# Side-chain swaps in a minibinder against a Bacillales HxlR-type protein

The target was an HTH hxlR-type domain-containing protein from Bacillales, possibly a single domain of it.

Target sequence: MIELKKADLSCPFTAAQKVLSGKWSFMIIFHLKDGPIRFNELLRKFDGLTHASLTKQLKQLESFQIIHREVYNQVPPKVEYSLTDLGKKLYPMINVLTEWGSEYIENCKIN

Starting design, an 87-residue minibinder: PSPALRAAARITRLRIIAAEAFYLALVLLLEKAEKEGDREWARELRRRKKATDDELDPLMDWLNKYYEQEAKEEAEEEANGGGSENN

Folding the sequences together gives this model.
């Protein structure tokens, strides 16, 4: 699990890189953009990703304070994930990069 | 870790970030191609999506080993240098 250390917090470039370089970080943040989502709904956005792998990545983003995990007391328990205020500030950067990349790929389409 | 290893880690994180952005773009383009029924383009996008995922694995493996070594060196410094464990 990637951790932010005290030395990392004194260097904004390293801190940003560690937060953004987790596997599936872009996919997770993108799919949380519209509000809370349950684990299984989020998992369905990925092809063949295991419960264990998604759980690991979600815990990492939670430890970075990018996402929030909420547990509702009901039967069965409901667990939802959402972006924190800090995570919401990351989404515009991801969106701009992804939109530009999509336009680039379309302009370079083989046919 | 050495300055050379820290530089390699920085480069590796940037490569992962770029690949993750590319992967997301491919996912969105694939959804569009499937809605439009463009089977040939969708097949190509699936190929590219898989290739990008395959590229990510060794980058993540290298970076995880780097972080394991970093934590090991910190633990050794605390054991040898008398680093405080108070609090």
């Amino acid at each position: 699990m990637i951790e932010l250390k005290k030395a990392d917090l004194s260097c904004p470039f390293t801190a940003a890189q560690k937060v953004l370089s987790g596997k599936w970080s872009f996919m997770i943040i993108f799919h949380l953009k519209d509000g809370p989502i349950r684990f299984n709904e989020l998992l369905r956005k990925f092809d063949g990703l295991t419960h264990a792998s998604l759980t690991k990545q979600l815990k990492q983003l939670e430890s970075f304070q990018i996402i929030h995990r909420e547990v509702y007391n009901q039967v069965p328990p409901k667990v939802e994930y959402s972006l924190t205020d800090l995570g919401k500030k990351l989404y515009p950067m991801i969106n701009v990069l992804t939109e530009w990349g999509s336009e680039y790929i379309e302009n370079c389409k083989i046919n | 870790p050495s300055p050379a290893l820290r530089a390699a880690a920085r480069i590796t994180r940037l490569r992962i970030i770029a690949a993750e952005a590319f992967y997301l773009a491919l996912v969105l383009l694939l959804e569009k191609a499937e809605k439009e029924g463009d089977r040939e383009w969708a097949r190509e996008l699936r190929r590219r999506k898989k290739a990008t995922d395959d590229e990510l694995d060794p980058l993540m493996d290298w970076l995880n080993k780097y972080y394991e070594q970093e934590a090991k060196e910190e633990a050794e410094e605390e054991a040898n240098g008398g680093g405080s464990e108070n609090n």

All structures and binding effects described here are model predictions, not experimental findings.

The binder's first helix lay across the target, with Ile17, Ala21 and Leu24 gathered around target Phe26 and Leu29 reaching target Ile105. Its second helix supplied salt bridges, from Asp53 and Asp57 to target Lys23 and from Glu74 to target Lys5. Each mutant was built on the working design, the best one up to that point, and compared with it.

## Along the two helices

Swapping binder leucine 14 to glutamine was predicted to be neutral. Leucine had packed against target Phe13 and Gln17, which glutamine only grazed, so this patch seemed to contribute little. Leu14 stayed.

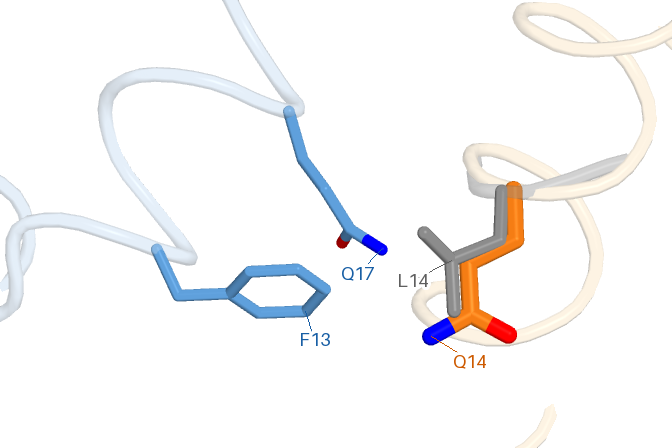
Leucine 14 to glutamine beside target Phe13 and Gln17, with the old side chain gray, the new one orange and target residues blue. Only one of the repeated predictions is pictured each time, with dashes for its possible hydrogen bonds; the text goes by what most predictions agree on, which may be fewer bonds.

Arginine 48 to isoleucine, in the binder's second helix, was disfavored by the calculation and dropped. Arginine had only brushed target Ile105, and isoleucine made no lasting contact. So small a loss did not readily explain the result.

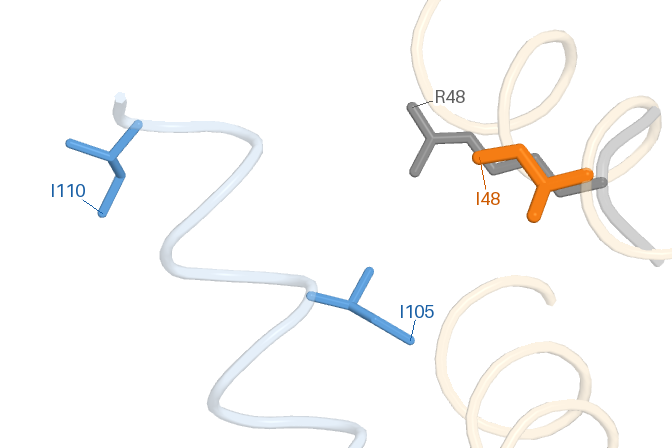
Arginine 48 to isoleucine, with target Ile105 and Ile110.

Predicted affinity increased with binder leucine 29 to valine. Both side chains packed against target Ser102, Ile105 and Glu106, but the surroundings shifted. Binder Leu28 now met target Thr98 and binder Lys32 formed a salt bridge with Glu106, while binder Arg10 left target Phe13. The shorter valine may have let this end of the first helix settle closer. This mutant became the working design.

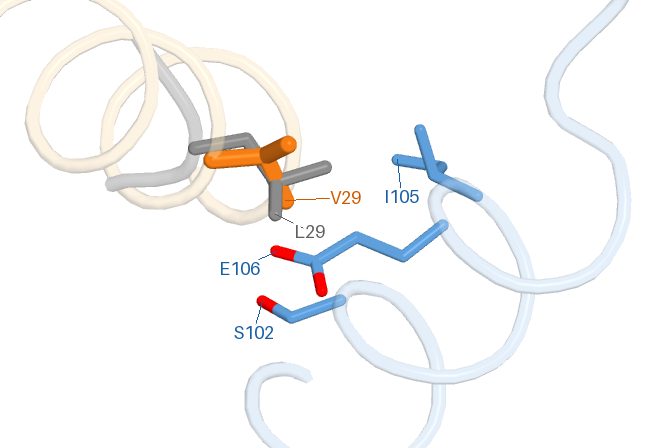
Leucine 29 to valine, with target Ser102, Ile105 and Glu106.

Binder arginine 48 to glutamine left predicted affinity unchanged and was not kept. A glancing contact with target Ile110 disappeared, and binder Glu20 gained a hydrogen bond to the backbone of target Ser25. Since glutamine was tolerated where isoleucine had not been, the position may simply suit a polar, helix-friendly residue.

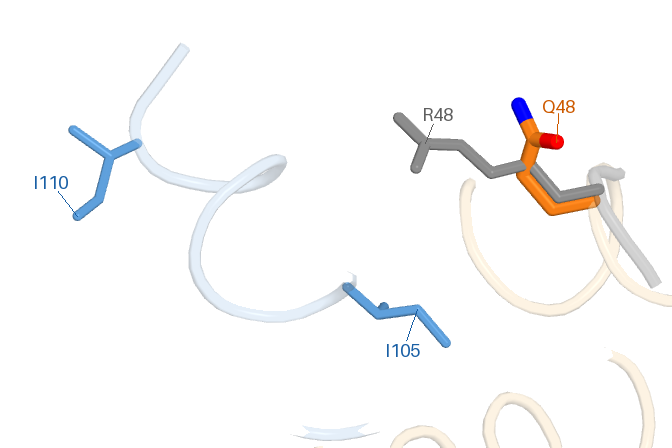
Arginine 48 to glutamine, with target Ile105 and Ile110.

A mutant combining binder isoleucine 16 to leucine with aspartate 38 to glutamine was predicted to bind more weakly. Leucine packed on target Ser21 as isoleucine had. In the binder's loop, Gln38 replaced a salt bridge to target Lys109 with a hydrogen bond, and the bridge from binder Lys32 to target Glu106 opened. This mutant alone could not separate the swaps, and both were discarded.

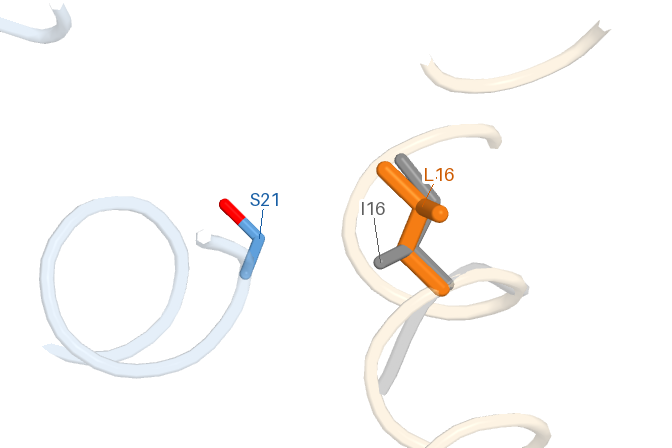
Isoleucine 16 to leucine, with target Ser21.

Glutamate 74 to proline, far along the binder's second helix, was predicted to be harmless. Packing and a salt bridge with target Lys5 vanished, as did the binder's Lys32 bridge. Hydrogen bonds appeared from the binder's Glu70 backbone to Lys5 and from its Glu20 to the target's Ser25 backbone. These may have compensated, or the exposed ion pairs may have been worth little. Glu74 was retained.

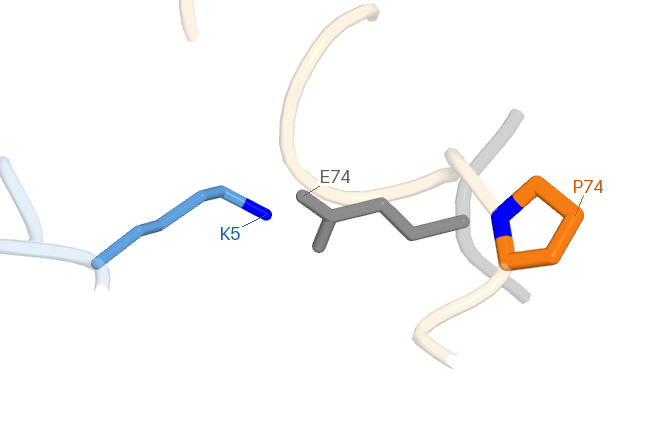
Glutamate 74 to proline, with target Lys5.

## The middle of the first helix and its neighbors

The calculation was indifferent to binder phenylalanine 22 to leucine. The ring had rested on target Ile105, which the smaller leucine scarcely reached. Binder Val29 and Trp41 also covered Ile105, perhaps making the ring redundant. The swap was not adopted.

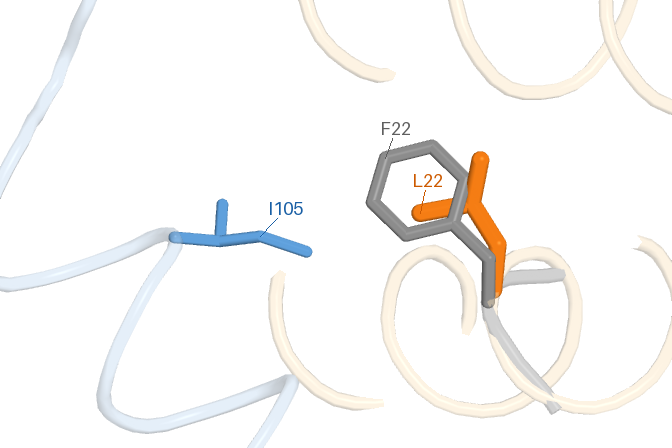
Phenylalanine 22 to leucine, with target Ile105.

Together, binder glutamate 20 to glutamine and leucine 28 to arginine were favored by the calculation. Glu20 had hydrogen-bonded to the backbone of target Trp24. Gln20 instead bonded to the backbone of target Leu20, Gly22, Ser25 and Phe26, still packing on Lys23 and Phe26. An amide both donates and accepts hydrogen bonds, so it can satisfy backbone carbonyls that a carboxylate cannot.

Arg28 kept leucine's packing on target Phe30 and Thr98, extended to Glu99, and hydrogen-bonded to Thr98 and to the side chain and backbone of Asn95. Its long stem and polar tip appeared to suit this mixed surface. Binder Ala25 also gained packing on Thr98 and a backbone hydrogen bond to target Ser102, and binder Leu56 reached target Lys23. Both swaps entered the working design, their separate contributions unknown.

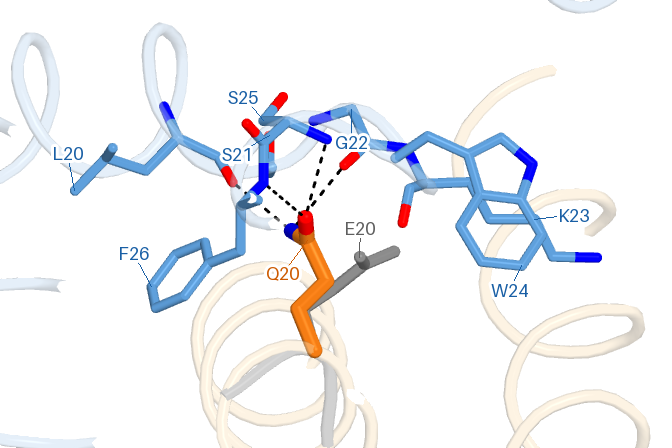
Glutamate 20 to glutamine, with the target stretch from Leu20 to Phe26.

Predicted affinity decreased sharply when binder alanine 25 to glutamate was paired with lysine 49 to leucine. Alanine had sat against target Thr98 and Gly101. Glutamate kept Thr98 and bonded to Ser102 through its side chain, but lost Gly101, while Leu49 gave up the salt bridge to target Asp47. Binder Leu24 slid from target Phe26 toward Met27, Val29 left target Ile105, and Arg28 lost the target's Asn95 backbone. A larger, charged residue may have wedged the helices apart, though the broken salt bridge could also have mattered. Neither swap was kept.

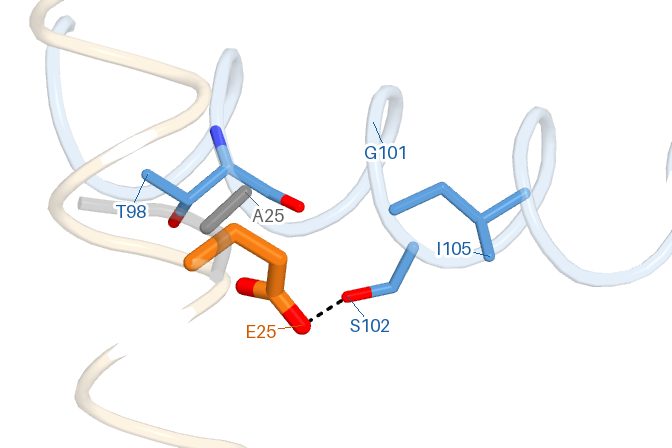
Alanine 25 to glutamate, with target Thr98, Gly101, Ser102 and Ile105.

Binder arginine 28 to phenylalanine was predicted to be deleterious, and arginine stayed. The ring still packed on target Phe30 and Thr98, but it missed Glu99 and could not replace the hydrogen bonds to Asn95 and Thr98. The binder's Ala25 bond to target Ser102 also went. Hydrophobic packing apparently satisfied only part of this site.

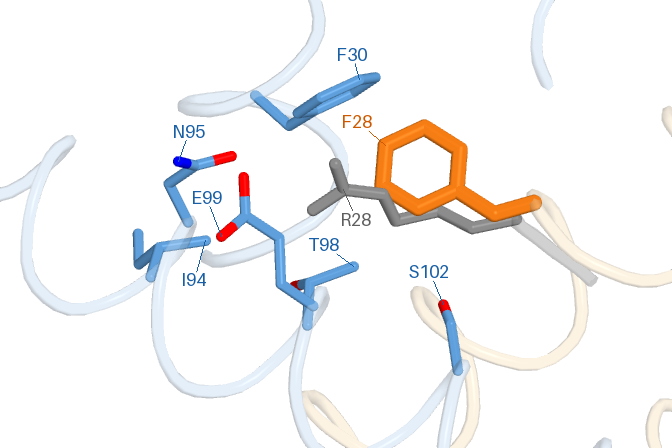
Arginine 28 to phenylalanine, with target Phe30, Asn95, Thr98 and Glu99.

## Around the binder's loop

Combining binder phenylalanine 22 to threonine with aspartate 38 to glutamine was predicted to be neutral. Threonine lost touch with target Ile105, again suggesting that the ring was dispensable. Gln38 hydrogen-bonded to target Lys109 in place of the salt bridge, the binder's Lys32 bridge opened, and binder Met60 picked up target Gly22. The working design stood.

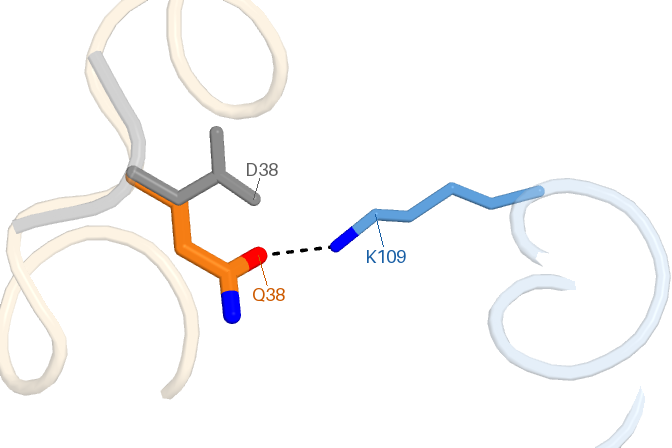
Aspartate 38 to glutamine, from the paired mutant, with target Lys109.

On its own, binder aspartate 38 to glutamine made no appreciable difference to predicted affinity and was set aside. Glutamine only skimmed target Lys109, and binder Lys32 again parted from target Glu106. Neither salt bridge seemed essential. That cast suspicion on leucine 16 in the earlier paired mutant, although the working design had since changed.

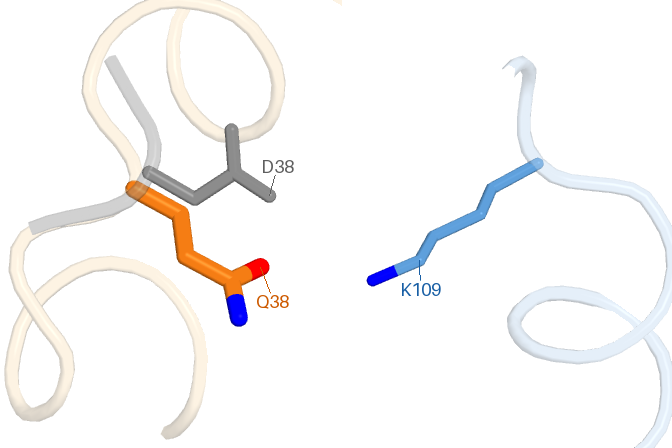
Aspartate 38 to glutamine alone, with target Lys109.

Glutamate 40 to lysine, near the start of the binder's second helix, was predicted to be harmless. Neither residue made sustained contact with the target, which probably explained why reversing the charge mattered so little. Glu40 remained.

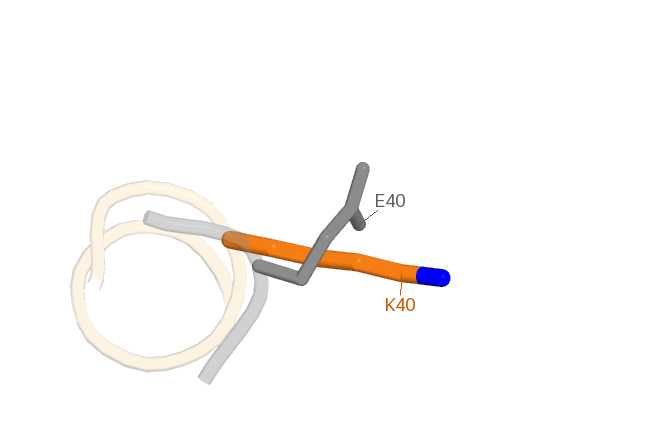
Glutamate 40 to lysine, with no target residue close enough to draw.

## The Lys23 flank and outlying positions

The mutant carrying binder arginine 28 to lysine and leucine 56 to tryptophan was strongly disfavored by the calculation. Lysine kept the packing on target Phe30 and Thr98 and formed a salt bridge with Glu99, but lacked arginine's hydrogen bonds to Asn95 and Thr98. Tryptophan retained target Lys23 and added Trp24, which binder Asp53 no longer packed against. Binder Ala25 lost its hold on target Thr98 and Ser102. Lost hydrogen bonds, extra bulk or both could have been responsible, and the mutant was dropped.

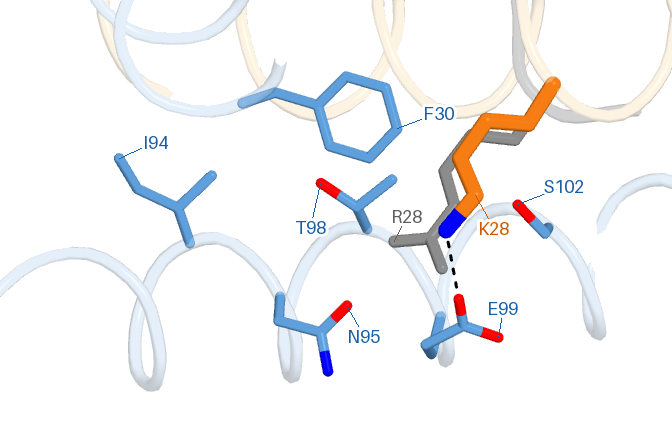
Arginine 28 to lysine, with target Phe30, Asn95, Thr98 and Glu99.

Arginine 6 to valine, early in the binder's first helix, left predicted affinity where it was. Neither side chain engaged the target, and the loss of distant packing between binder Glu74 and target Lys5 had no evident cost. The swap was not carried forward.

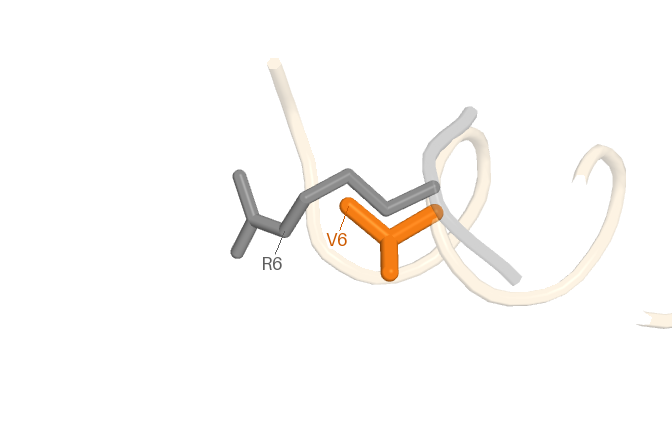
Arginine 6 to valine, with no target residue close enough to draw.

Swapping binder proline 58 to valine was predicted to be beneficial, and the mutant became the working design. Neither residue had a steady target contact, so the interface offered no explanation. Proline lacks the backbone NH needed for helical hydrogen bonding, and replacing it may have steadied the stretch that presents Asp57 and Met60 to target Lys23.

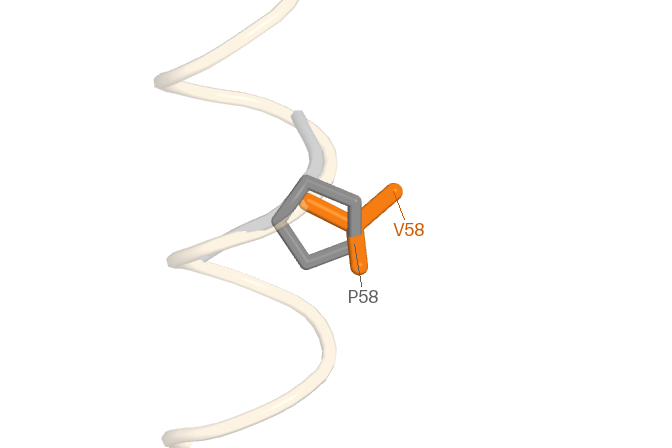
Proline 58 to valine, with no target residue close enough to draw.

With binder leucine 56 to phenylalanine, the design was predicted to bind much more weakly. The ring packed on target Lys23 as leucine had, but the first helix lost contacts: Leu24 with target Phe26, Ala25 with target Ser102, and Arg28 with the target's Asn95 backbone. Bulk at position 56 may have shifted the binder's seating, which would also fit the tryptophan mutant. Leu56 stayed.

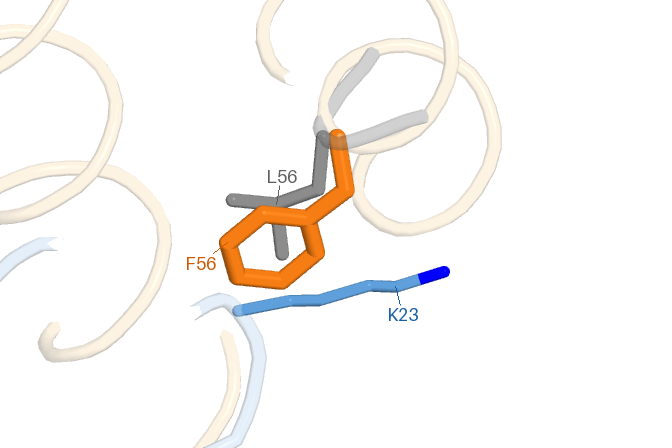
Leucine 56 to phenylalanine, with target Lys23.

## The resulting interface

The best design carried leucine 29 to valine, glutamate 20 to glutamine, leucine 28 to arginine and proline 58 to valine. It was predicted to bind far more tightly than the starting design, with a confidently modelled interface.

Final sequence: PSPALRAAARITRLRIIAAQAFYLALVRVLEKAEKEGDREWARELRRRKKATDDELDVLMDWLNKYYEQEAKEEAEEEANGGGSENN

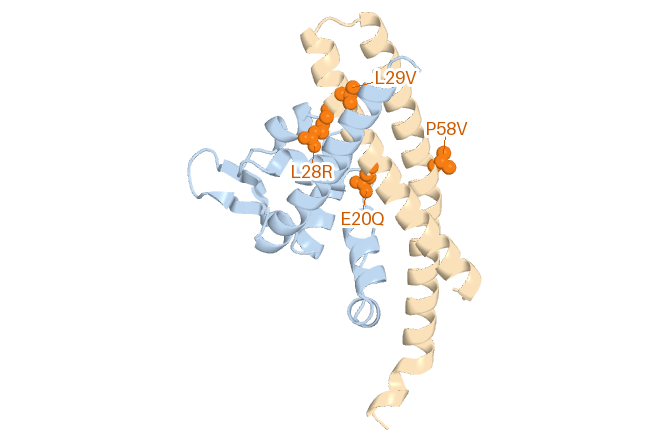
The final complex, with the target pale blue, the binder pale orange and side chains that differ from the start as orange spheres.

## What this target wants

The predictions favored a closely seated first helix, with hydrophobic binder residues at 17, 21 and 24 around target Phe26 and a compact valine at 29 against Ile105. They favored, as a pair, glutamine at binder position 20 for the backbone of the target's Leu20 to Phe26 stretch, and arginine at 28 to pack on Phe30 while hydrogen-bonding to Asn95 and Thr98. On the binder's second helix, they preferred leucine at 56 beside target Lys23, a polar residue at 48 and valine over proline at 58.

The calculations argued against aromatic side chains at binder positions 28 and 56 and isoleucine at 48. Less certainly, because these were tested only in pairs, they disfavored leucine at 16 or 49, glutamate at 25 and lysine at 28. Binder positions 6, 14, 22, 38, 40 and 74 tolerated change, suggesting that peripheral packing and salt bridges mattered less than a close, hydrogen-bonded fit at the center.